The target was the bacterial ribonuclease VapC.

Target sequence: MPKTLLDTDILSEYLKGHDRNVIRRAADYARRHGVFTFTSVTVHEIAYGLELKDAPAQLQKALLWLNQNEEITPTAADYLQAATIKATARKQGSIVELPDCLIAAVAIRLGLPLATGNTEDFQAIQRTAVALHIENWRNP

Starting nanobody sequence, numbered consecutively rather than by an antibody scheme: DVQLQESGGGLVQAGGSLRLSCAASGSFDDMVNVGWWRQAPGKEREFVARINIFDEIDLADSVKGRFTISIDSAENTLALQMNRLKPEDTAVYYCFAIGNFAYWGQGTQVTVSS

Predicted structure:
């Protein structure tokens, strides 16, 4: 199982603990690699959700746990590539949001497969950037 | 490495109650998900109950209204209170905890006689 970039859906599901396939795949991954790899976009989205719930103790606990892992900060180049991806997808008839475009740009730059449970948006992105490999961790 | 040990299993008549406990070598308050799964003979392991990092409790539909999950921070134990037990609840019950890794207990047998 190679080094893999996790999207927010997968990491959030690991924290929530509902999807048995995600939990098993993520636990096997962590046993082999020791840490998860994700972007600052995912940290932002998790923190936003906990701020929305007014849950400061849980937010602190989540941030401490996330800090034990590998966080990749998007670069200026990643933002520019994300702009190209977003515009190209729009011209092809698909609307994809900046967070997914940034995550995809990081995965492409690092040459990492992307783990996700919601493949539809990333498939639209994949049609704009052929170097993106996706894996659905919600599948058995 | 976190070690989990279940206790409180046994034989009980239908309609009865049992309280399962899970002790951990690490603090449950430091885990992002904790809970219980069960496995009946010849079946897949199935979800029973969990408490996540957001303090959200989720119960399988088959146990809602009968089972209650809690953490006793003073005793550092995860508990499953099982009321109105049915023969269909007969299974090995496993404690689980998720921190940096997923940890599982060895299981405790619950048998509900009709």
């Amino acid at each position: 199982m190679p080094k893999t970039l996790l999207d927010t859906d997968i990491l959030s599901e690991y924290l929530k603990g509902h999807d048995r396939n995600v939990i098993r795949r993520a636990a096997d991954y962590a046993r082999r690699h020791g840490v998860f790899t994700f972007t600052s976009v995912t940290v932002h989205e998790i923190a936003y959700g906990l701020e929305l719930k007014d849950a400061p103790a849980q937010l602190q606990k989540a941030l401490l746990w996330l800090n034990q892992n590998e966080e990749i900060t998007p670069t200026a180049a990643d933002y520019l590539q994300a702009a190209t991806i977003k515009a190209t997808a729009r011209k092809q008839g698909s609307i994809v949001e900046l967070p997914d475009c940034l995550i995809a740009a990081v995965a492409i730059r690092l040459g990492l497969p992307l783990a996700t449970g919601n493949t539809e948006d990333f498939q639209a992105i994949q049609r704009t950037a052929v170097a993106l490999h996706i894996e659905n961790w919600r599948n058995p | 490495d976190v070690q989990l040990q279940e206790s409180g299993g046994g034989l009980v008549q239908a309609g009865g109650s049992l309280r399962l406990s899970c002790a951990a070598s690490g603090s449950f308050d430091d885990m992002v998900n904790v809970g219980w799964w069960r496995q009946a003979p010849g079946k897949e392991r199935e979800f029973v109950a969990r408490i996540n990092i957001f303090d959200e409790i989720d119960l399988a539909d088959s146990v809602k209204g009968r089972f209650t999950i809690s953490i006793d921070s003073a005793e550092n134990t995860l508990a499953l209170q099982m009321n109105r037990l049915k023969p269909e609840d007969t299974a090995v019950y496993y404690c689980f905890a998720i921190g940096n890794f997923a940890y599982w207990g060895q299981g405790t047998q619950v048998t509900v006689s009709s």

All structures and binding effects described here were predicted computationally, and none was measured.

In trial 1, the double mutation D30E/N100W was predicted to bind worse than the starting design, which remained the baseline. Binder Asp30, in CDR1, had made no persistent contact, whereas Asn100, in CDR3, had hydrogen-bonded to target Trp65. The variant could not be placed reliably on the target. A bulky indole may have been a poor substitute for the small amide, although the two mutations were not separated.

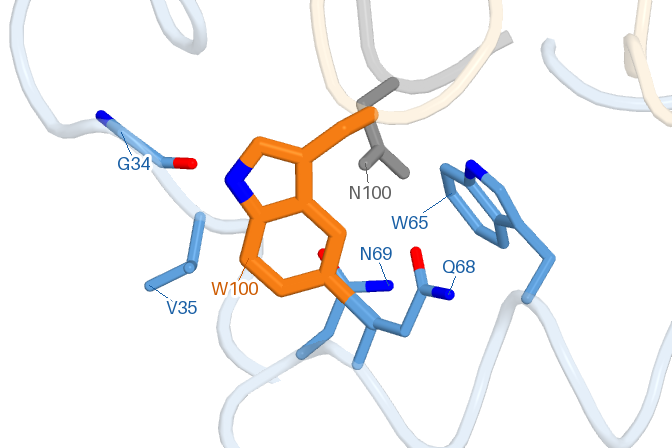
N100W near target Gly34, Trp65 and Asn69, with the old side chain in gray, the new one in orange and target residues in blue. These views use one predicted model apiece and draw its polar contacts as dashes; some don't hold up in repeat predictions, and the text doesn't count them.

Trial 2 introduced M31F/I57E and left predicted binding essentially unchanged, so neither mutation was kept. Binder positions 31 (CDR1) and 57 (CDR2) had no lasting contact with the target before or after. Elsewhere, the backbone of binder Phe54 gained a hydrogen bond to target Gln58, while binder Asp58 stopped resting against target His18.

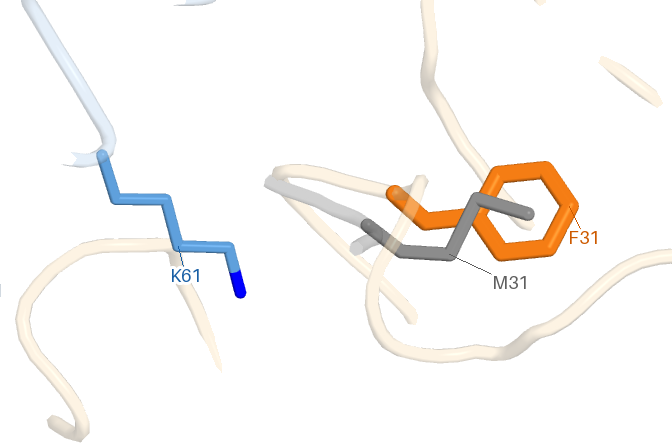
M31F shown with target Lys61.

With N33V/I98K, in trial 3, the nanobody was predicted to bind far better, and this variant became the baseline. In CDR1, Asn33 had hydrogen-bonded to the backbone of target Tyr14 and Leu15 and lain against Lys16; valine only grazed that segment. In CDR3, Ile98 had made nonpolar contact with target Tyr14 and Ile23; lysine stayed against Tyr14 and hydrogen-bonded to its backbone. Carbonyls at the end of a helix often lack partners, which may explain why a long, positively charged donor suited this site.

The surrounding contacts also shifted. Binder Arg50 moved its hydrogen bond from the backbone of target Lys16 to that of Gly17, binder Asn52 bonded to the Lys16 backbone, and binder Asn100 settled against target Phe36. Framework residues Trp37 and Glu44 lost their contacts with target Arg20, including a salt bridge. The gain could not be assigned to either mutation alone.

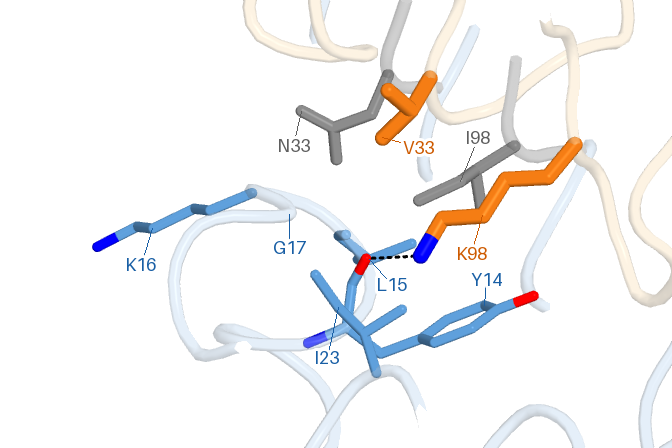
N33V/I98K beside target Tyr14, Leu15, Lys16, Gly17 and Ile23.

Trial 4 tested M31F/G99S, which was predicted to bind better, and both mutations were carried forward. Binder residue 31 still had no stable partner on the target, and Ser99 in CDR3 made the same backbone hydrogen bond to target Tyr14 as the glycine it replaced. The contacts therefore did not explain the gain. Serine might have restricted the loop's flexibility, but it was never tested without Phe31.

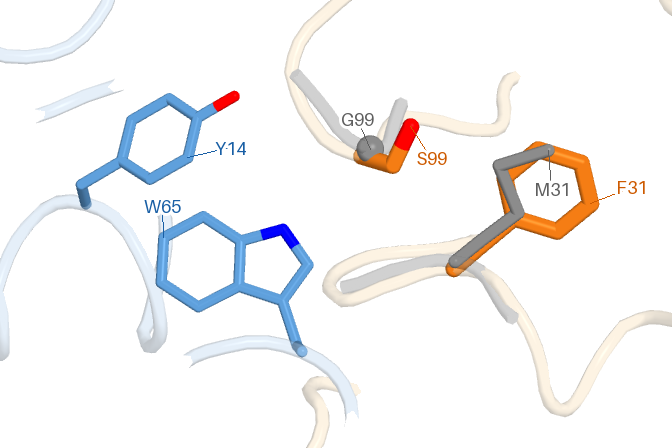
M31F/G99S shown with target Tyr14 and Trp65.

The single mutation K98R, in trial 5, gave a design predicted to bind better, which became the baseline. Binder Arg98 preserved the lysine's packing against target Tyr14 and its bond to that residue's backbone, and added a hydrogen bond to the tyrosine side chain. Since both residues are positively charged, the benefit probably came from the broad guanidinium group, which can donate hydrogen bonds in several directions.

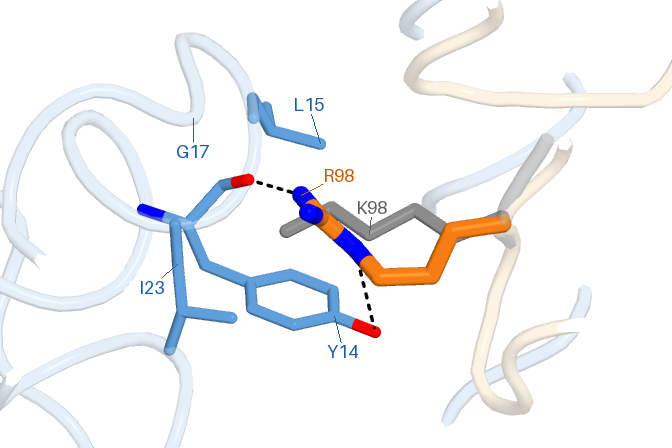
K98R among target Tyr14, Leu15, Gly17 and Ile23.

In trial 6, V33I/N100S was predicted to bind far worse and was discarded. Binder Ile33 only brushed the target from Tyr14 to Gly17, as valine had. Binder Asn100, however, had hydrogen-bonded to target Trp65, Asn69 and the backbone of Gly34 while lying against Phe36. Serine made none of these contacts, offering just a bond from its backbone to target Tyr14. It was probably too short to span the polar groups that the amide had joined, though a cost from Ile33 could not be excluded.

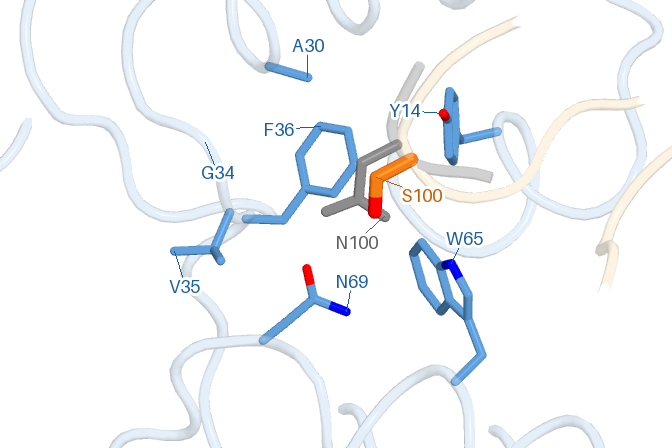
N100S with target Tyr14, Gly34, Phe36, Trp65 and Asn69.

Trial 7 made the mutation F54P; the variant was predicted to bind far worse, and the baseline stood. Phe54, in CDR2, had rested on target Leu15, Lys16 and Leu50, and no dependable binding arrangement emerged with proline. The loss of a large ring from this mostly nonpolar surface was a plausible cause, perhaps compounded by proline's constraint on the backbone.

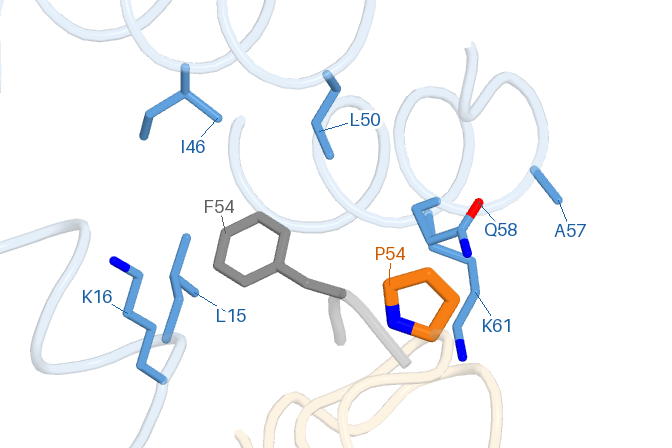
F54P superimposed on the earlier design's pose, near target Leu15, Lys16, Leu50 and Gln58.

The I53F variant of trial 8 was predicted to bind worse and was not retained. Ile53, in CDR2, had contacted target Leu15 and Lys61. Phenylalanine kept these partners, reached Ala62 and Trp65, and formed a main-chain hydrogen bond with Leu15. Other contacts appeared too, including binder Arg98 against target Ile23. However, binder Val32 lost its contact with target Trp65, and binder Asn52 and Asn100 lost their bonds to the target backbone at Lys16 and Gly34, respectively. The larger side chain seemed to gain packing at the expense of its neighbours' interactions.

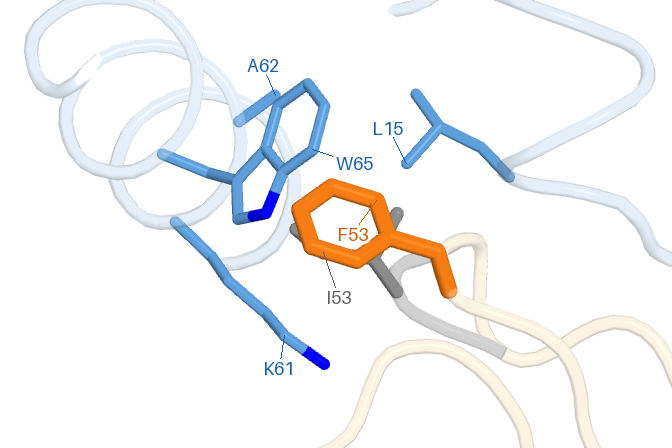
I53F beside target Leu15, Lys61, Ala62 and Trp65.

Trial 9 combined V32W/N52H, yielding a nanobody predicted to bind far worse than the baseline, which was kept. Val32, in CDR1, had sat against target Leu15 and Trp65, and Asn52, in CDR2, had touched target Lys16 and bonded to its backbone. The variant's position on the target was uncertain. Either larger side chain could have crowded a closely fitted site.

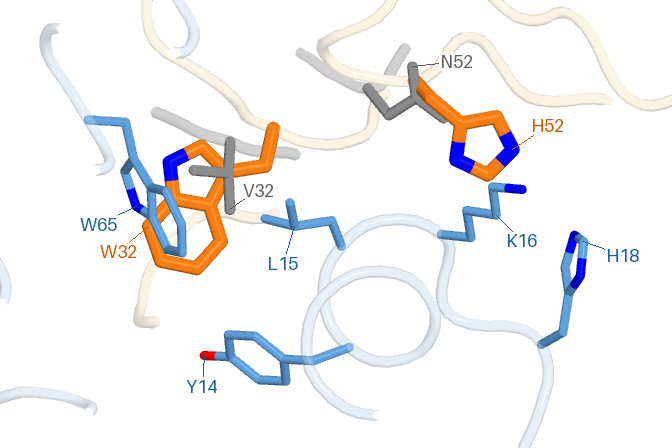
V32W/N52H near target Leu15, Lys16, His18 and Trp65.

After the mutation F54L in trial 10, the design was predicted to bind worse, so Phe54 stayed. Binder Leu54 still reached target Lys16 and Leu50 but no longer Leu15. The penalty was smaller than with proline, suggesting that a sizeable hydrophobic side chain did part of the job, while the aromatic ring covered the patch more fully.

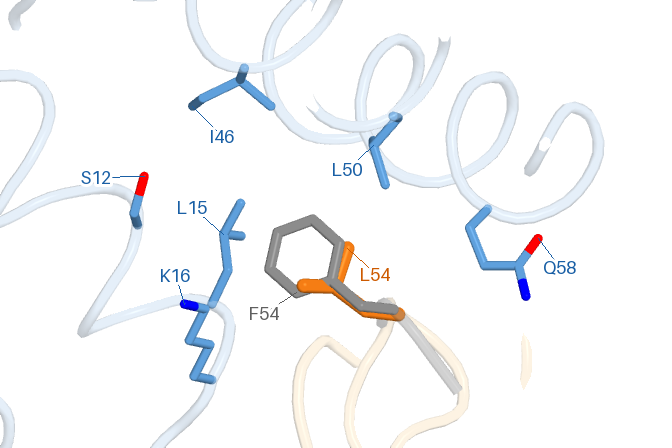
F54L with target Leu15, Lys16, Ile46 and Leu50.

In trial 11, I53P/R98T was predicted to bind far worse and was set aside. The mutations removed both the binder isoleucine that met target Leu15 and Lys61 and the arginine that bonded to target Tyr14, and no trustworthy model of the complex resulted. Proline may have distorted CDR2, and threonine lacks arginine's reach and charge, but their shares of the loss were unknown.

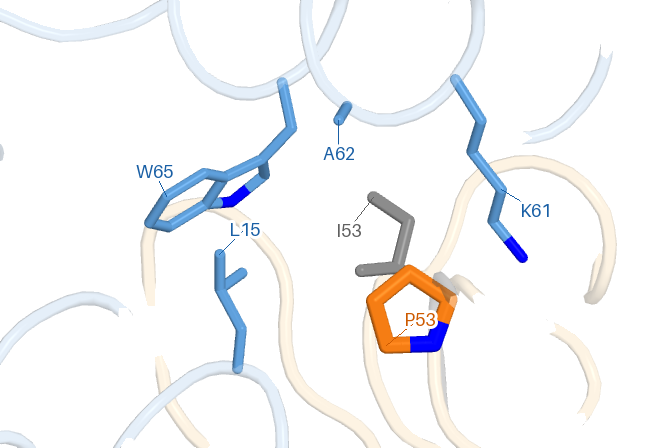
I53P near target Leu15, Lys61, Ala62 and Trp65.

Trial 12 examined I53W/E56Q, which was predicted to bind far worse and left the baseline unchanged. Binder Trp53 lay against target Leu15 and Ala62, giving up isoleucine's contact with Lys61. Also in CDR2, Glu56 had formed a salt bridge with target Lys53, whereas the neutral glutamine merely skimmed target Lys16. At target Gln58, packing by binder Asp55 disappeared and a bond from the Phe54 backbone appeared. Both the lost charge pair and the bulk at position 53 could have contributed, the latter being consistent with I53F.

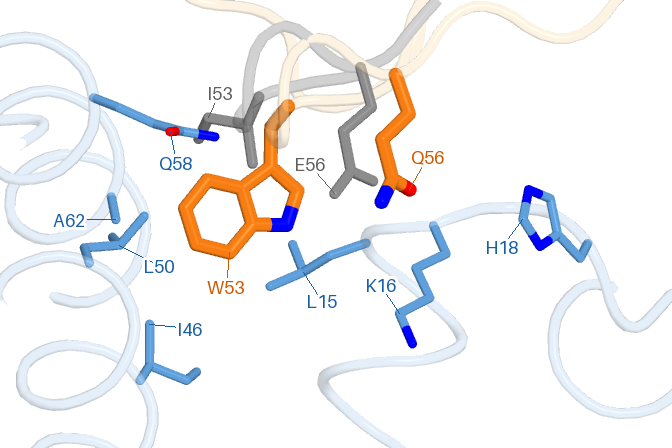
I53W/E56Q with target Leu15, Lys16, Gln58 and Ala62.

The nanobody carrying N52W/N100K, in trial 13, was predicted to bind far worse and was dropped. Binder Asn52 had bonded to the backbone of target Lys16, and binder Asn100 to target Gly34, Trp65 and Asn69. With both replaced, the binding mode could not be established. Neither a large indole nor a long cationic chain seemed likely to reproduce the geometry of a compact amide, although either mutation might have dominated.

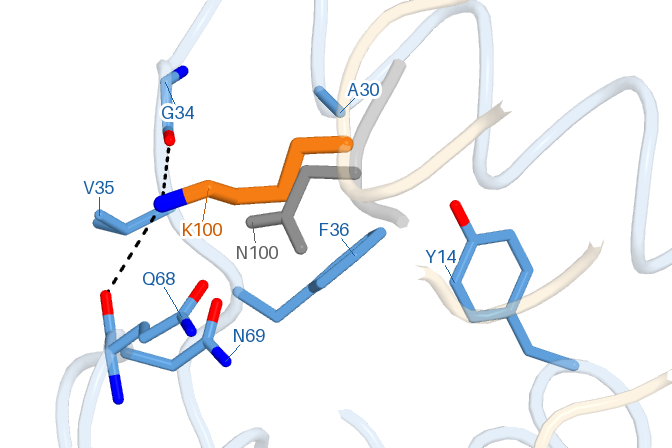
N100K near target Gly34, Phe36, Gln68 and Asn69.

Trial 14 introduced F54G/D55W, and the result was predicted to bind far worse, so the baseline held. Binder Gly54 bonded through its backbone to target Gln58 but had no side chain to cover Leu15, Lys16 and Leu50. Its CDR2 neighbour Asp55 had both touched and hydrogen-bonded to target Gln58; tryptophan leaned on Ala57 and Gln58 without that bond. A new bond from the backbone of binder Phe31 to target Lys61 evidently did not compensate. The outcome agreed with the other replacements of Phe54, though Trp55 may have added to the loss.

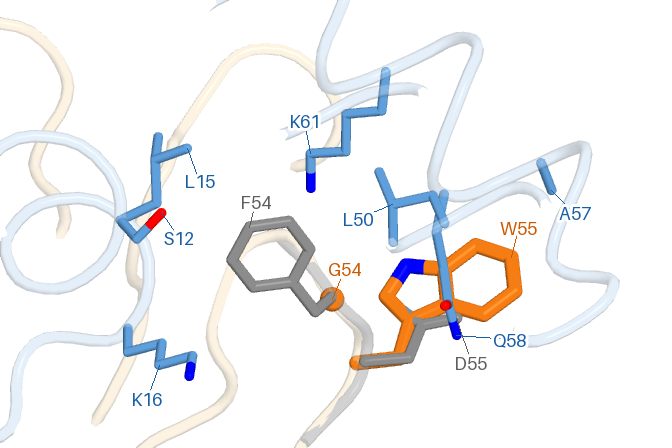
F54G/D55W beside target Leu15, Lys16, Leu50, Ala57 and Gln58.

With N52S/F101L, in trial 15, the design was predicted to bind worse, and neither mutation was adopted. Binder Ser52 still touched target Lys16 but lacked asparagine's bond to its backbone. In CDR3, Phe101 had rested on target Ala30, whereas leucine made only glancing contact with target Arg31. Binder Asn100 gained packing against target Trp65, but the salt bridge from binder Glu56 to target Lys53 was lost. The smaller side chains may have let the nanobody shift, although their effects were not separated.

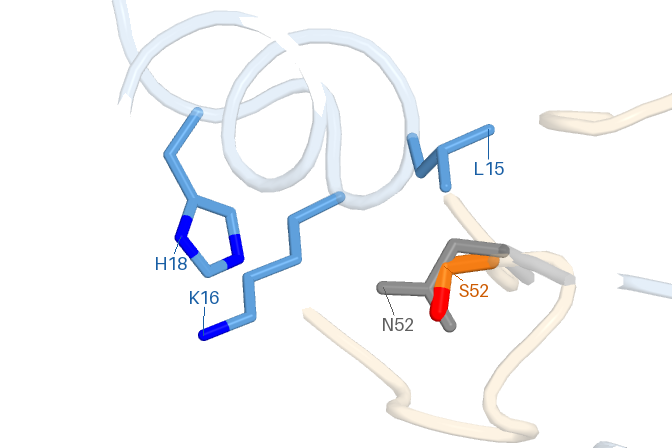
N52S with target Leu15, Lys16 and His18.

The best design overall was the baseline established in trial 5. It carried M31F/N33V/I98R/G99S, had a confidently modelled interface, and was predicted to bind far better than the starting nanobody.

Final sequence: DVQLQESGGGLVQAGGSLRLSCAASGSFDDFVVVGWWRQAPGKEREFVARINIFDEIDLADSVKGRFTISIDSAENTLALQMNRLKPEDTAVYYCFARSNFAYWGQGTQVTVSS

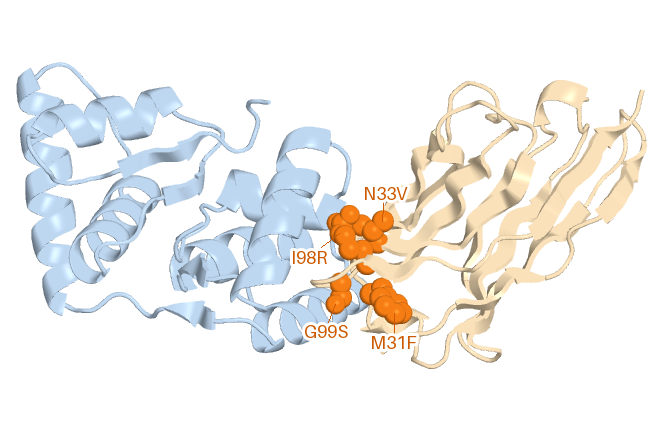
The whole final complex, with the target in pale blue, the binder in pale orange and the side chains that differ from the start as orange spheres.

Taken together, the predictions favored a long, positively charged hydrogen-bond donor at binder position 98, preferably arginine, to engage the backbone and side chain of target Tyr14. They also favored compact amides at binder positions 52 and 100, the former facing the target's Lys16 backbone and the latter its Gly34, Trp65 and Asn69, although that evidence came from paired mutations. The nonpolar surface around target Leu15 was best served by an aromatic ring at binder position 54 and moderately sized aliphatic side chains at 53 and, less certainly, 32. Binder Asp55 and Glu56 supplied acidic partners for target Gln58 and Lys53, and binder Phe101 covered target Ala30. The binder's Phe31, Val33 and Ser99 accompanied predicted gains without proven individual roles. The predictions argued against enlarging binder residue 53, shrinking residue 54, placing proline at either, or giving up established hydrogen bonds and the Glu56 salt bridge for extra bulk.